# Side-chain changes in a minibinder against a transthyretin-like protein

The target was a transthyretin-like family protein from Strongyloidea.

Target sequence: MYRALLIVVMLAVGEAVRDQSIAVKGRLLCGSGPAKNVRVKLIDTDTGRPDDMLDQGYTDTNGDFSLSGGTAETTDIDPILRIYHDCNDVTGLANVPKPGSRKVTFRLPGKYITYAKQPKTTMDIGAVNLELHFLDEGREYIVS

Starting minibinder sequence: GVQPVFLEQENYYVLQANFYNKDGTLKKVIQVPFYKSEGVKEITVEFEGKKYKFDIDELKKLLQ

Here is the predicted structure of the unmutated complex.
């Protein structure tokens, strides 16, 4: 007597992509003056998948930046602001420059996510002084 | 006056107290990082002999 084992695989496919967008602005300082020409990136991070670049740019002569972008995903995006800079990036008494750049990452609050292609609000992070050490910062040796 | 900015990193919150002159120009920035796991409820920042208290639970609502 041989009974065929019927394996029923129930695939629950109910993923709906949603347009999601976010905007962020702020002013970067290096000590008492503006942090000019600093690389800033607005990124959607995903665990186990490559990150999506939503926008990128550089701070202006006043240290100001404004980024906005979006993508369509099934779950809420995990937006971050990433800043690559060389402010106070030296060693020892001789102030020798270190190789690469300091990489500072800030998570952006989910309340600023707009469920549309265009953001309805902009998060203003205020004035952030890059001269100080951020405990979760890293380094990036090649910055595009 | 003083304007708080509340930033979130992976493992830390960062309280940033921005102090402005009366003409609106930025005078001083004081940054206070602390672990998310520490359960900090209040931070006091001292500037020019004055103490400024910040309710962290209220600031966390900005990140919701």
């Amino acid at each position: 007597m041989y009974r065929a084992l019927l394996i029923v695989v129930m695939l629950a496919v109910g993923e709906a992509v949603r347009d999601q967008s976010i905007a962020v602005k702020g002013r970067l300082l290096c000590g008492s003056g503006p942090a000019k020409n600093v690389r800033v990136k607005l990124i959607d991070t995903d665990t186990g998948r490559p990150d999506d670049m939503l926008d990128q740019g550089y701070t202006d002569t006043n240290g100001d930046f404004s980024l906005s972008g979006g993508t369509a995903e099934t779950t809420d995006i995990d937006p971050i602001l990433r800043i690559y800079h060389d402010c106070n990036d030296v060693t020892g008494l001789a102030n020798v420059p270190k190789p690469g750049s300091r990489k500072v990452t800030f998570r952006l609050p989910g309340k600023y996510i707009t469920y549309a292609k265009q953001p309805k609000t902009t998060m203003d992070i205020g004035a952030v002084n890059l001269e100080l050490h951020f405990l979760d910062e890293g380094r990036e040796y090649i910055v595009s | 006056g003083v304007q708080p900015v509340f930033l979130e990193q992976e493992n830390y919150y960062v309280l940033q107290a921005n102090f402005y002159n009366k003409d609106g120009t930025l005078k001083k920035v004081i940054q206070v990082p602390f672990y998310k796991s520490e359960g900090v409820k209040e931070i006091t920042v001292e500037f020019e002999g004055k103490k400024y208290k910040f309710d962290i639970d209220e600031l966390k609502k900005l990140l919701q």

All structures and binding effects described here were predicted by computation, and none was measured in an experiment.

## Q9→Y/L63→F

The mutant Q9→Y/L63→F underperformed the starting design in silico. Binder loop residue Q9 had rested against target F106, F134 and D136, while L63, in the binder's helix, had met target P109. With aromatic rings at both positions, the binder could not be placed reliably. The added bulk may have been hard to accommodate, but neither change could be blamed individually.

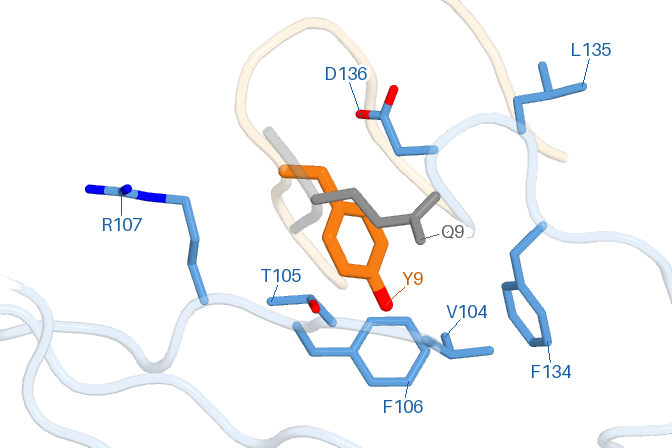
Binder Q9→Y is overlaid on the earlier pose near target F106, F134 and D136, with the old side chain gray, the new one orange and target residues blue. Dashes in these pictures mark polar contacts in a single prediction; some don't hold up in repeat predictions, and the text doesn't count them.

## E8→D/N18→A

Together, E8→D/N18→A were expected to hurt the starting design greatly. E8, in the binder's first strand, had paired its backbone with that of target R107, packed against it and formed a salt bridge. N18, in the second strand, had only grazed target A127. The mutant had no dependable pose. Aspartate keeps the charge on a shorter side chain and may have reached R107 less well, although the loss of N18 could also have contributed.

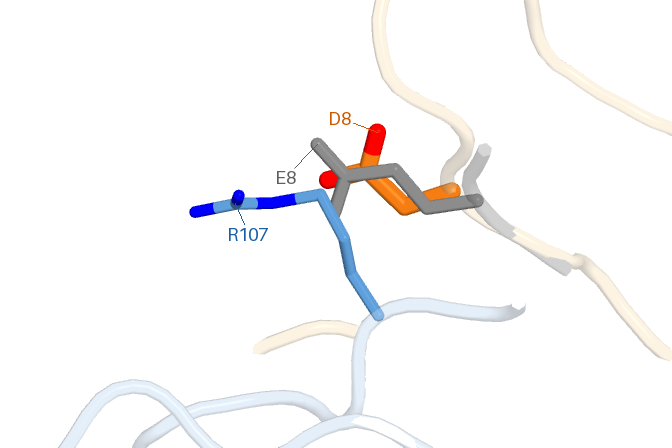
Binder E8→D is superimposed on the earlier pose beside target R107.

## L7→F

L7→F underperformed the starting design by a wide margin in silico. This first-strand leucine had sat against a hydrophobic patch formed by target F106, I125 and V128, and no convincing arrangement emerged with phenylalanine. Since both residues are hydrophobic, the likely difficulty was the size and rigidity of the ring.

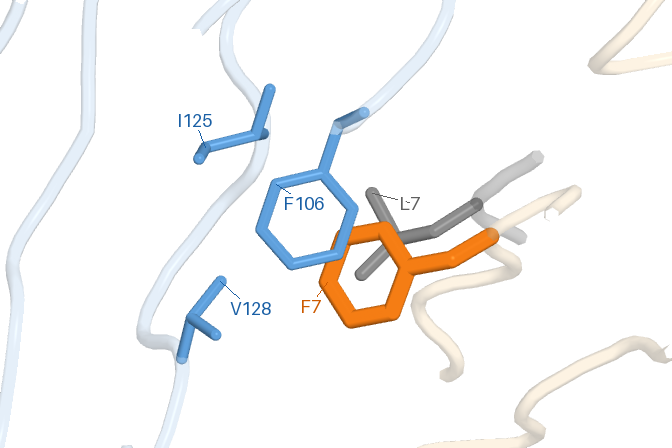
Binder L7→F is shown with target F106, I125 and V128.

## Q16→E

Relative to the starting design, Q16→E was expected to hurt severely. Q16, in the binder's second strand, had made only glancing contact with target A127, V128 and N129, and the mutant's position on the target was uncertain. Glutamate is about the size of glutamine, which suggested that the cost came from bringing a negative charge against this uncharged stretch.

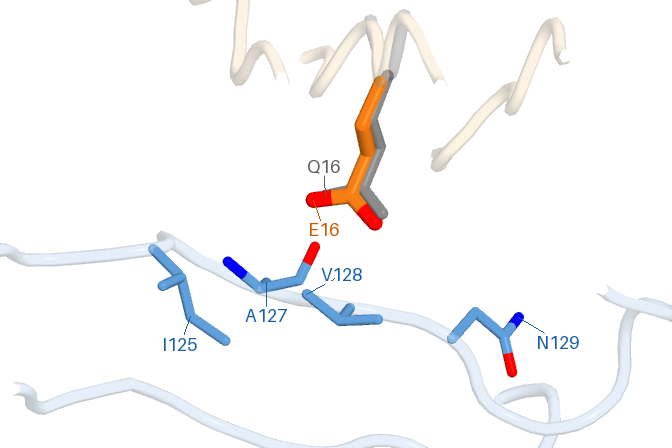
Binder Q16→E is laid onto the earlier pose next to target A127, V128 and N129.

## L7→Y/V29→L

The mutant L7→Y/V29→L greatly underperformed the starting design in silico. Binder L7 had contacted target F106, I125 and V128, and V29, in the third strand, had leaned on target N129. No reliable complex was obtained. The result was consistent with an aromatic ring fitting poorly at position 7, though the part played by V29→L could not be separated.

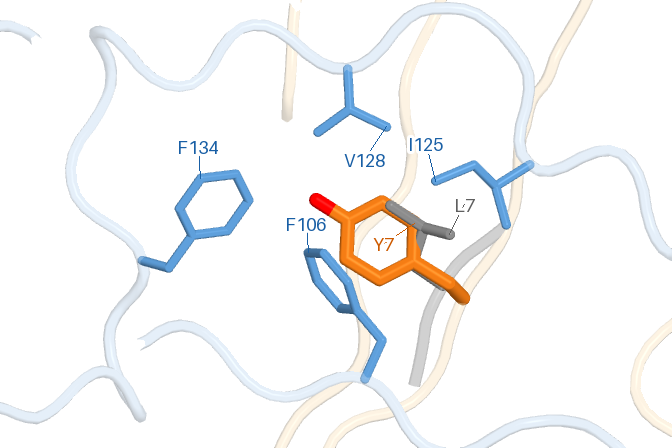
Binder L7→Y is overlaid on the earlier pose among target F106, I125, V128 and F134.

## Q9→H

Q9→H was expected to hurt the starting design substantially. Where binder Q9 had fitted against target F106, F134 and D136, the histidine mutant gave no trustworthy contacts. This change placed a ring at position 9 with nothing else altered, supporting the inference that a rigid, broad side chain suited this loop poorly.

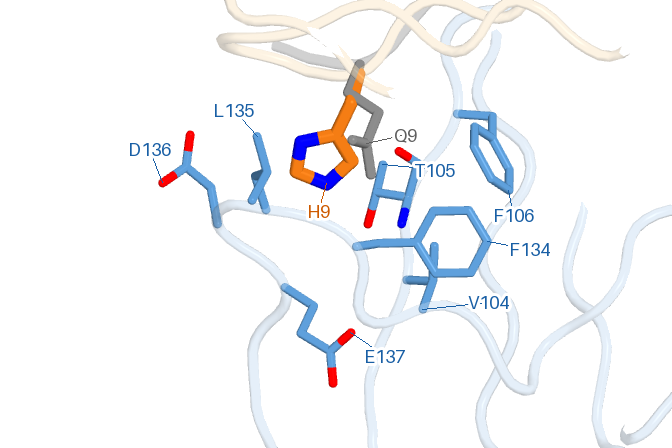
Binder Q9→H appears beside target F106, F134 and D136.

## E8→K

With E8→K, the binder heavily underperformed the starting design in silico. The salt bridge from binder E8 to target R107 was no longer possible, and the binding mode became uncertain. Lysine would be expected to repel the arginine. Alongside the earlier aspartate mutant, this suggested that charge, and possibly reach, mattered here.

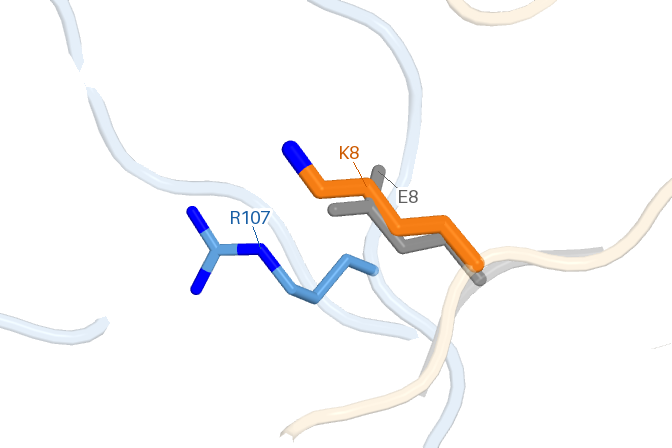
Binder E8→K is placed on the earlier pose alongside target R107.

## Q16→N

Q16→N outperformed the starting design by a wide margin in silico and became the best design so far. Whereas glutamine had merely brushed target A127, V128 and N129, the shorter asparagine formed a hydrogen bond to the backbone of A127. Binder N18, L26 and V29 also settled against A127, while packing was lost between binder P33 and target L135 and between binder L63 and target P109. The shorter side chain may have let the binder's sheet lie closer to this target strand.

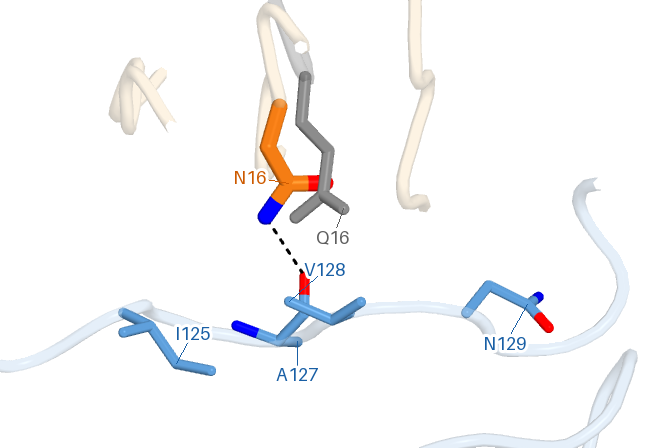
Binder Q16→N is drawn with target I125, A127, V128 and N129.

## Q3→R/N16→V

Added to the N16 design, Q3→R/N16→V was expected to help, and both changes were carried forward. Q3, in the binder's first strand, had lacked a steady partner, whereas arginine packed against target D124, formed a salt bridge with it and hydrogen-bonded to its backbone. V16 gave up the hydrogen bond to target A127 and only skimmed that residue. Binder Q9 and P33 lost their packing against target F134 and L132, respectively.

Neither change could be credited alone. The asparagine hydrogen bond was nevertheless dispensable in this combination, so being short and uncharged may have been what mattered at position 16.

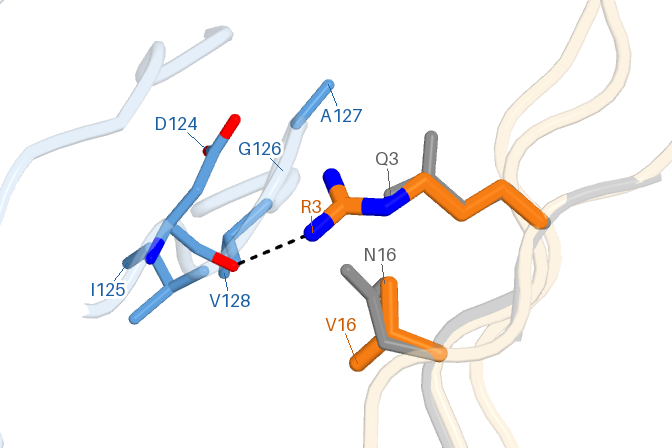
Binder Q3→R/N16→V is shown along target D124, I125, G126, A127 and V128.

## Q9→R/E10→D

In silico, Q9→R/E10→D greatly underperformed the best design so far. Binder R9 kept glutamine's hydrogen bond to the backbone of target T105 and its contact with F106, added packing on T105, and replaced packing on D136 with a salt bridge. Binder D10 formed a salt bridge with target R107 but lacked the backbone hydrogen bond that E10 had made to D136. Binder N11 lost its equivalent bond, and R3 stopped packing on target D124, although V14 gained contact with target F134.

The new salt bridges apparently did not compensate for disturbing the loop, whose backbone had helped to hold target D136.

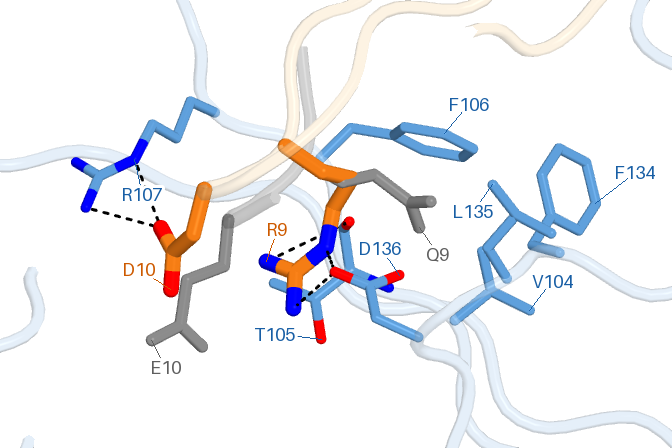
Binder Q9→R/E10→D appears with target T105, F106, R107 and D136.

## L7→V

L7→V was expected to hurt the best design so far markedly. Binder L7 had spanned target F106 and I125, but valine reached only F106, while binder Q9 regained contact with target F134. Valine is shorter and branches next to the backbone, so it probably left part of the hydrophobic patch uncovered.

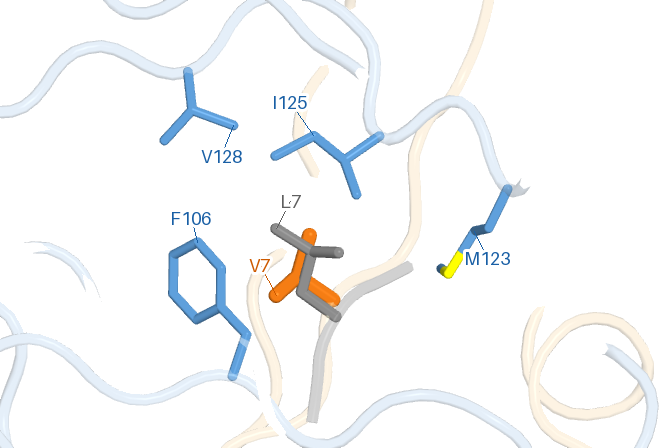
Binder L7→V is seen against target F106, M123, I125 and V128.

## Y12→S

The Y12→S mutant strongly outperformed the best design so far in silico and replaced it. In the binder's second strand, tyrosine had lain across target F134, L135 and D136 and hydrogen-bonded to the backbone of L135. Serine retained the packing on L135 and a backbone hydrogen bond to D136, and its hydroxyl now bonded to D136 as well. Binder V14 came to rest on target F134, while R3 lost its packing on target D124.

A hydroxyl close to the backbone is well placed to join the adjoining loop in holding a carboxylate. Removing the ring may also have opened F134 to V14.

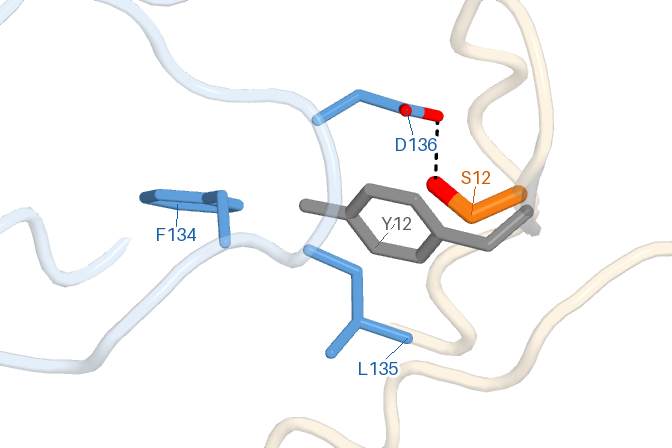
Binder Y12→S is shown beside target F134, L135 and D136.

## F34→Y

F34→Y performed about as well in silico as the S12 design, which remained the best design so far. Either ring at this third-strand position made only marginal contact with target L135, and the added hydroxyl found no partner on the target.

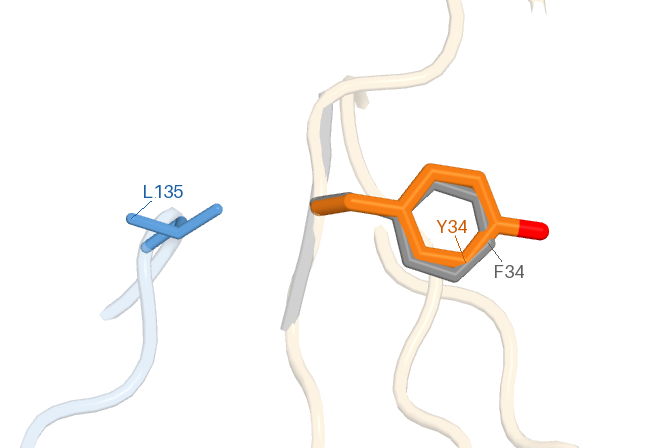
Binder F34→Y is drawn next to target L135.

## N11→K/Q31→A

N11→K/Q31→A was expected neither to help nor to hurt, and was not retained. Binder position 11 bonded to target D136 through its backbone, which lysine could also do. In the third strand, Q31 had packed on target N129 and hydrogen-bonded to its backbone, whereas alanine contacted L132. New packing of binder Q9 on target F134 and binder P33 on target L132 may have offset the lost bond.

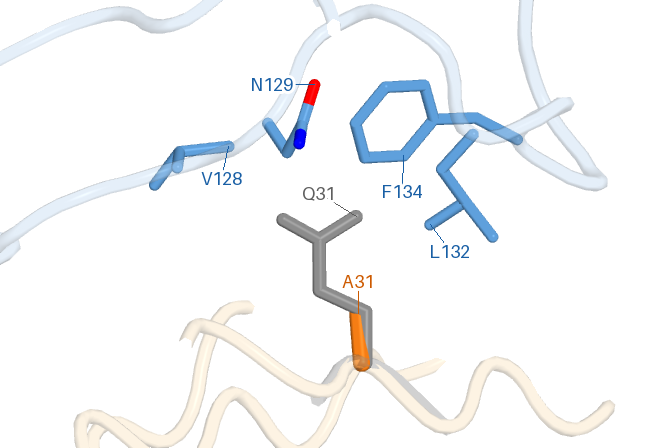
Binder Q31→A appears among target V128, N129, L132 and F134.

## L7→M

In silico, L7→M was roughly level with the best design so far, and leucine stayed. Methionine contacted target F106 and I125, just as leucine had. Its flexible, nonpolar side chain seemed long enough to span the patch without the bulk of a ring.

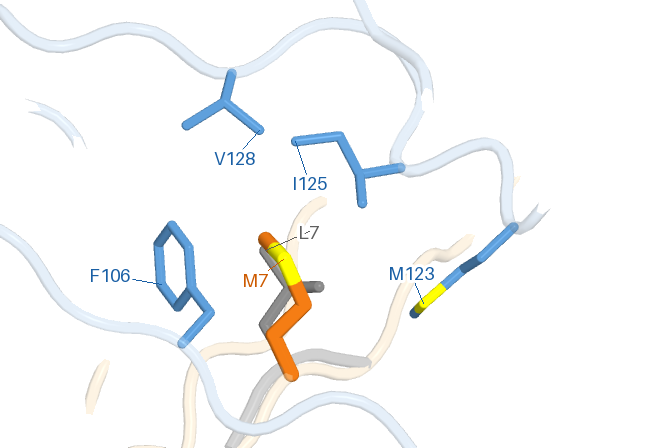
Binder L7→M is shown with target F106, M123, I125 and V128.

## L62→W

L62→W was expected to make little difference and was not carried forward. L62, in the binder's helix, had lightly brushed target P109 and K111, and W62 formed a backbone hydrogen bond to K111. The large ring itself gained no packing, which may explain the neutral result.

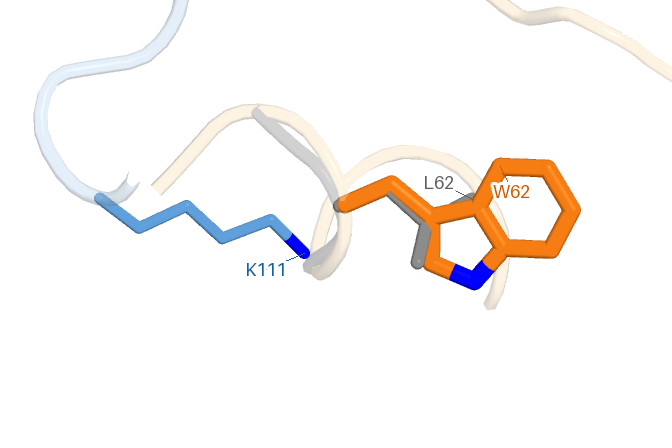
Binder L62→W is seen beside target K111.

## L7→E

The L7→E mutant severely underperformed the best design so far in silico. Binder L7 had covered target F106 and I125, and with glutamate the complex could not be modelled with confidence. Removing a carboxylate from water to set it against nonpolar side chains is costly, which was the probable cause.

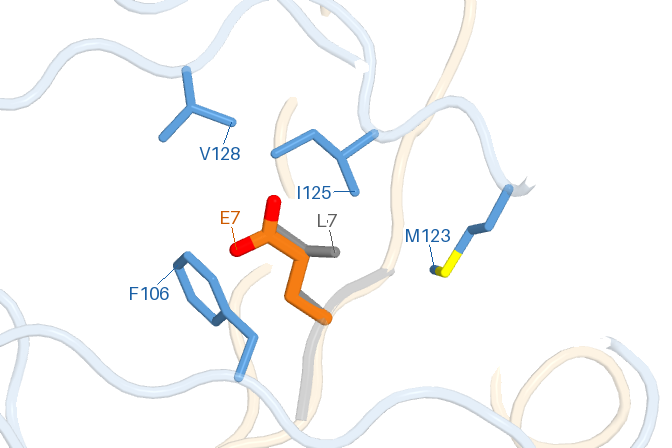
Binder L7→E is superimposed on the earlier pose near target F106, M123, I125 and V128.

## Q9→G

Q9→G roughly matched the best design so far in silico, and glutamine was kept. Binder Q9 had hydrogen-bonded to the backbone of target T105 and rested on F106 and D136, whereas glycine only grazed T105, R107 and D136. The glutamine contacts thus appeared to contribute little overall, and the earlier results at this position more likely reflected what had been introduced than what had been removed.

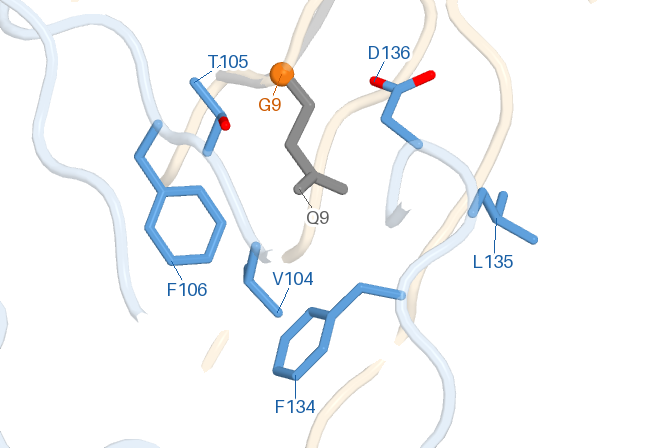
Binder Q9→G is drawn with target T105, F106, F134 and D136.

## The final design and the target's preferences

The best design overall was the one obtained with Y12→S. It differed from the start by Q3→R/Y12→S/Q16→V, far outperformed it in silico and had a confidently predicted interface.

Final minibinder sequence: GVRPVFLEQENSYVLVANFYNKDGTLKKVIQVPFYKSEGVKEITVEFEGKKYKFDIDELKKLLQ

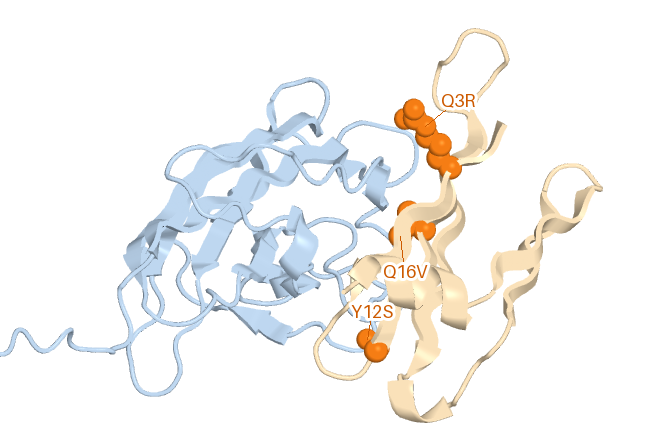
The final complex is shown with the target pale blue, the binder pale orange and the side chains that differ from the start as orange spheres.

In the binder's first strand, the predictions favored leucine or methionine at position 7 to cover target F106 and I125, and glutamate at position 8, whose backbone paired with target R107. They favored holding target D136 with the backbone of binder residues 10 to 12 and a serine at position 12, while binder V14, P33 and Y35 covered neighbouring target F134 and L135. A short, uncharged residue was preferred at binder position 16, with N18, L26 and V29 gathered on target A127. The case for R3 was less certain, since it arrived together with V16 and its contacts with target D124 were absent from the final interface.

The predictions disfavored aromatic, shorter or acidic replacements at binder position 7, a positive charge at 8, a ring at 9 and a negative charge at 16. They also weighed against trading the loop's backbone hydrogen bonds to target D136 for salt bridges. Glycine at 9 and the changes tried at 11, 31, 34 and 62 were tolerated but brought no predicted gain.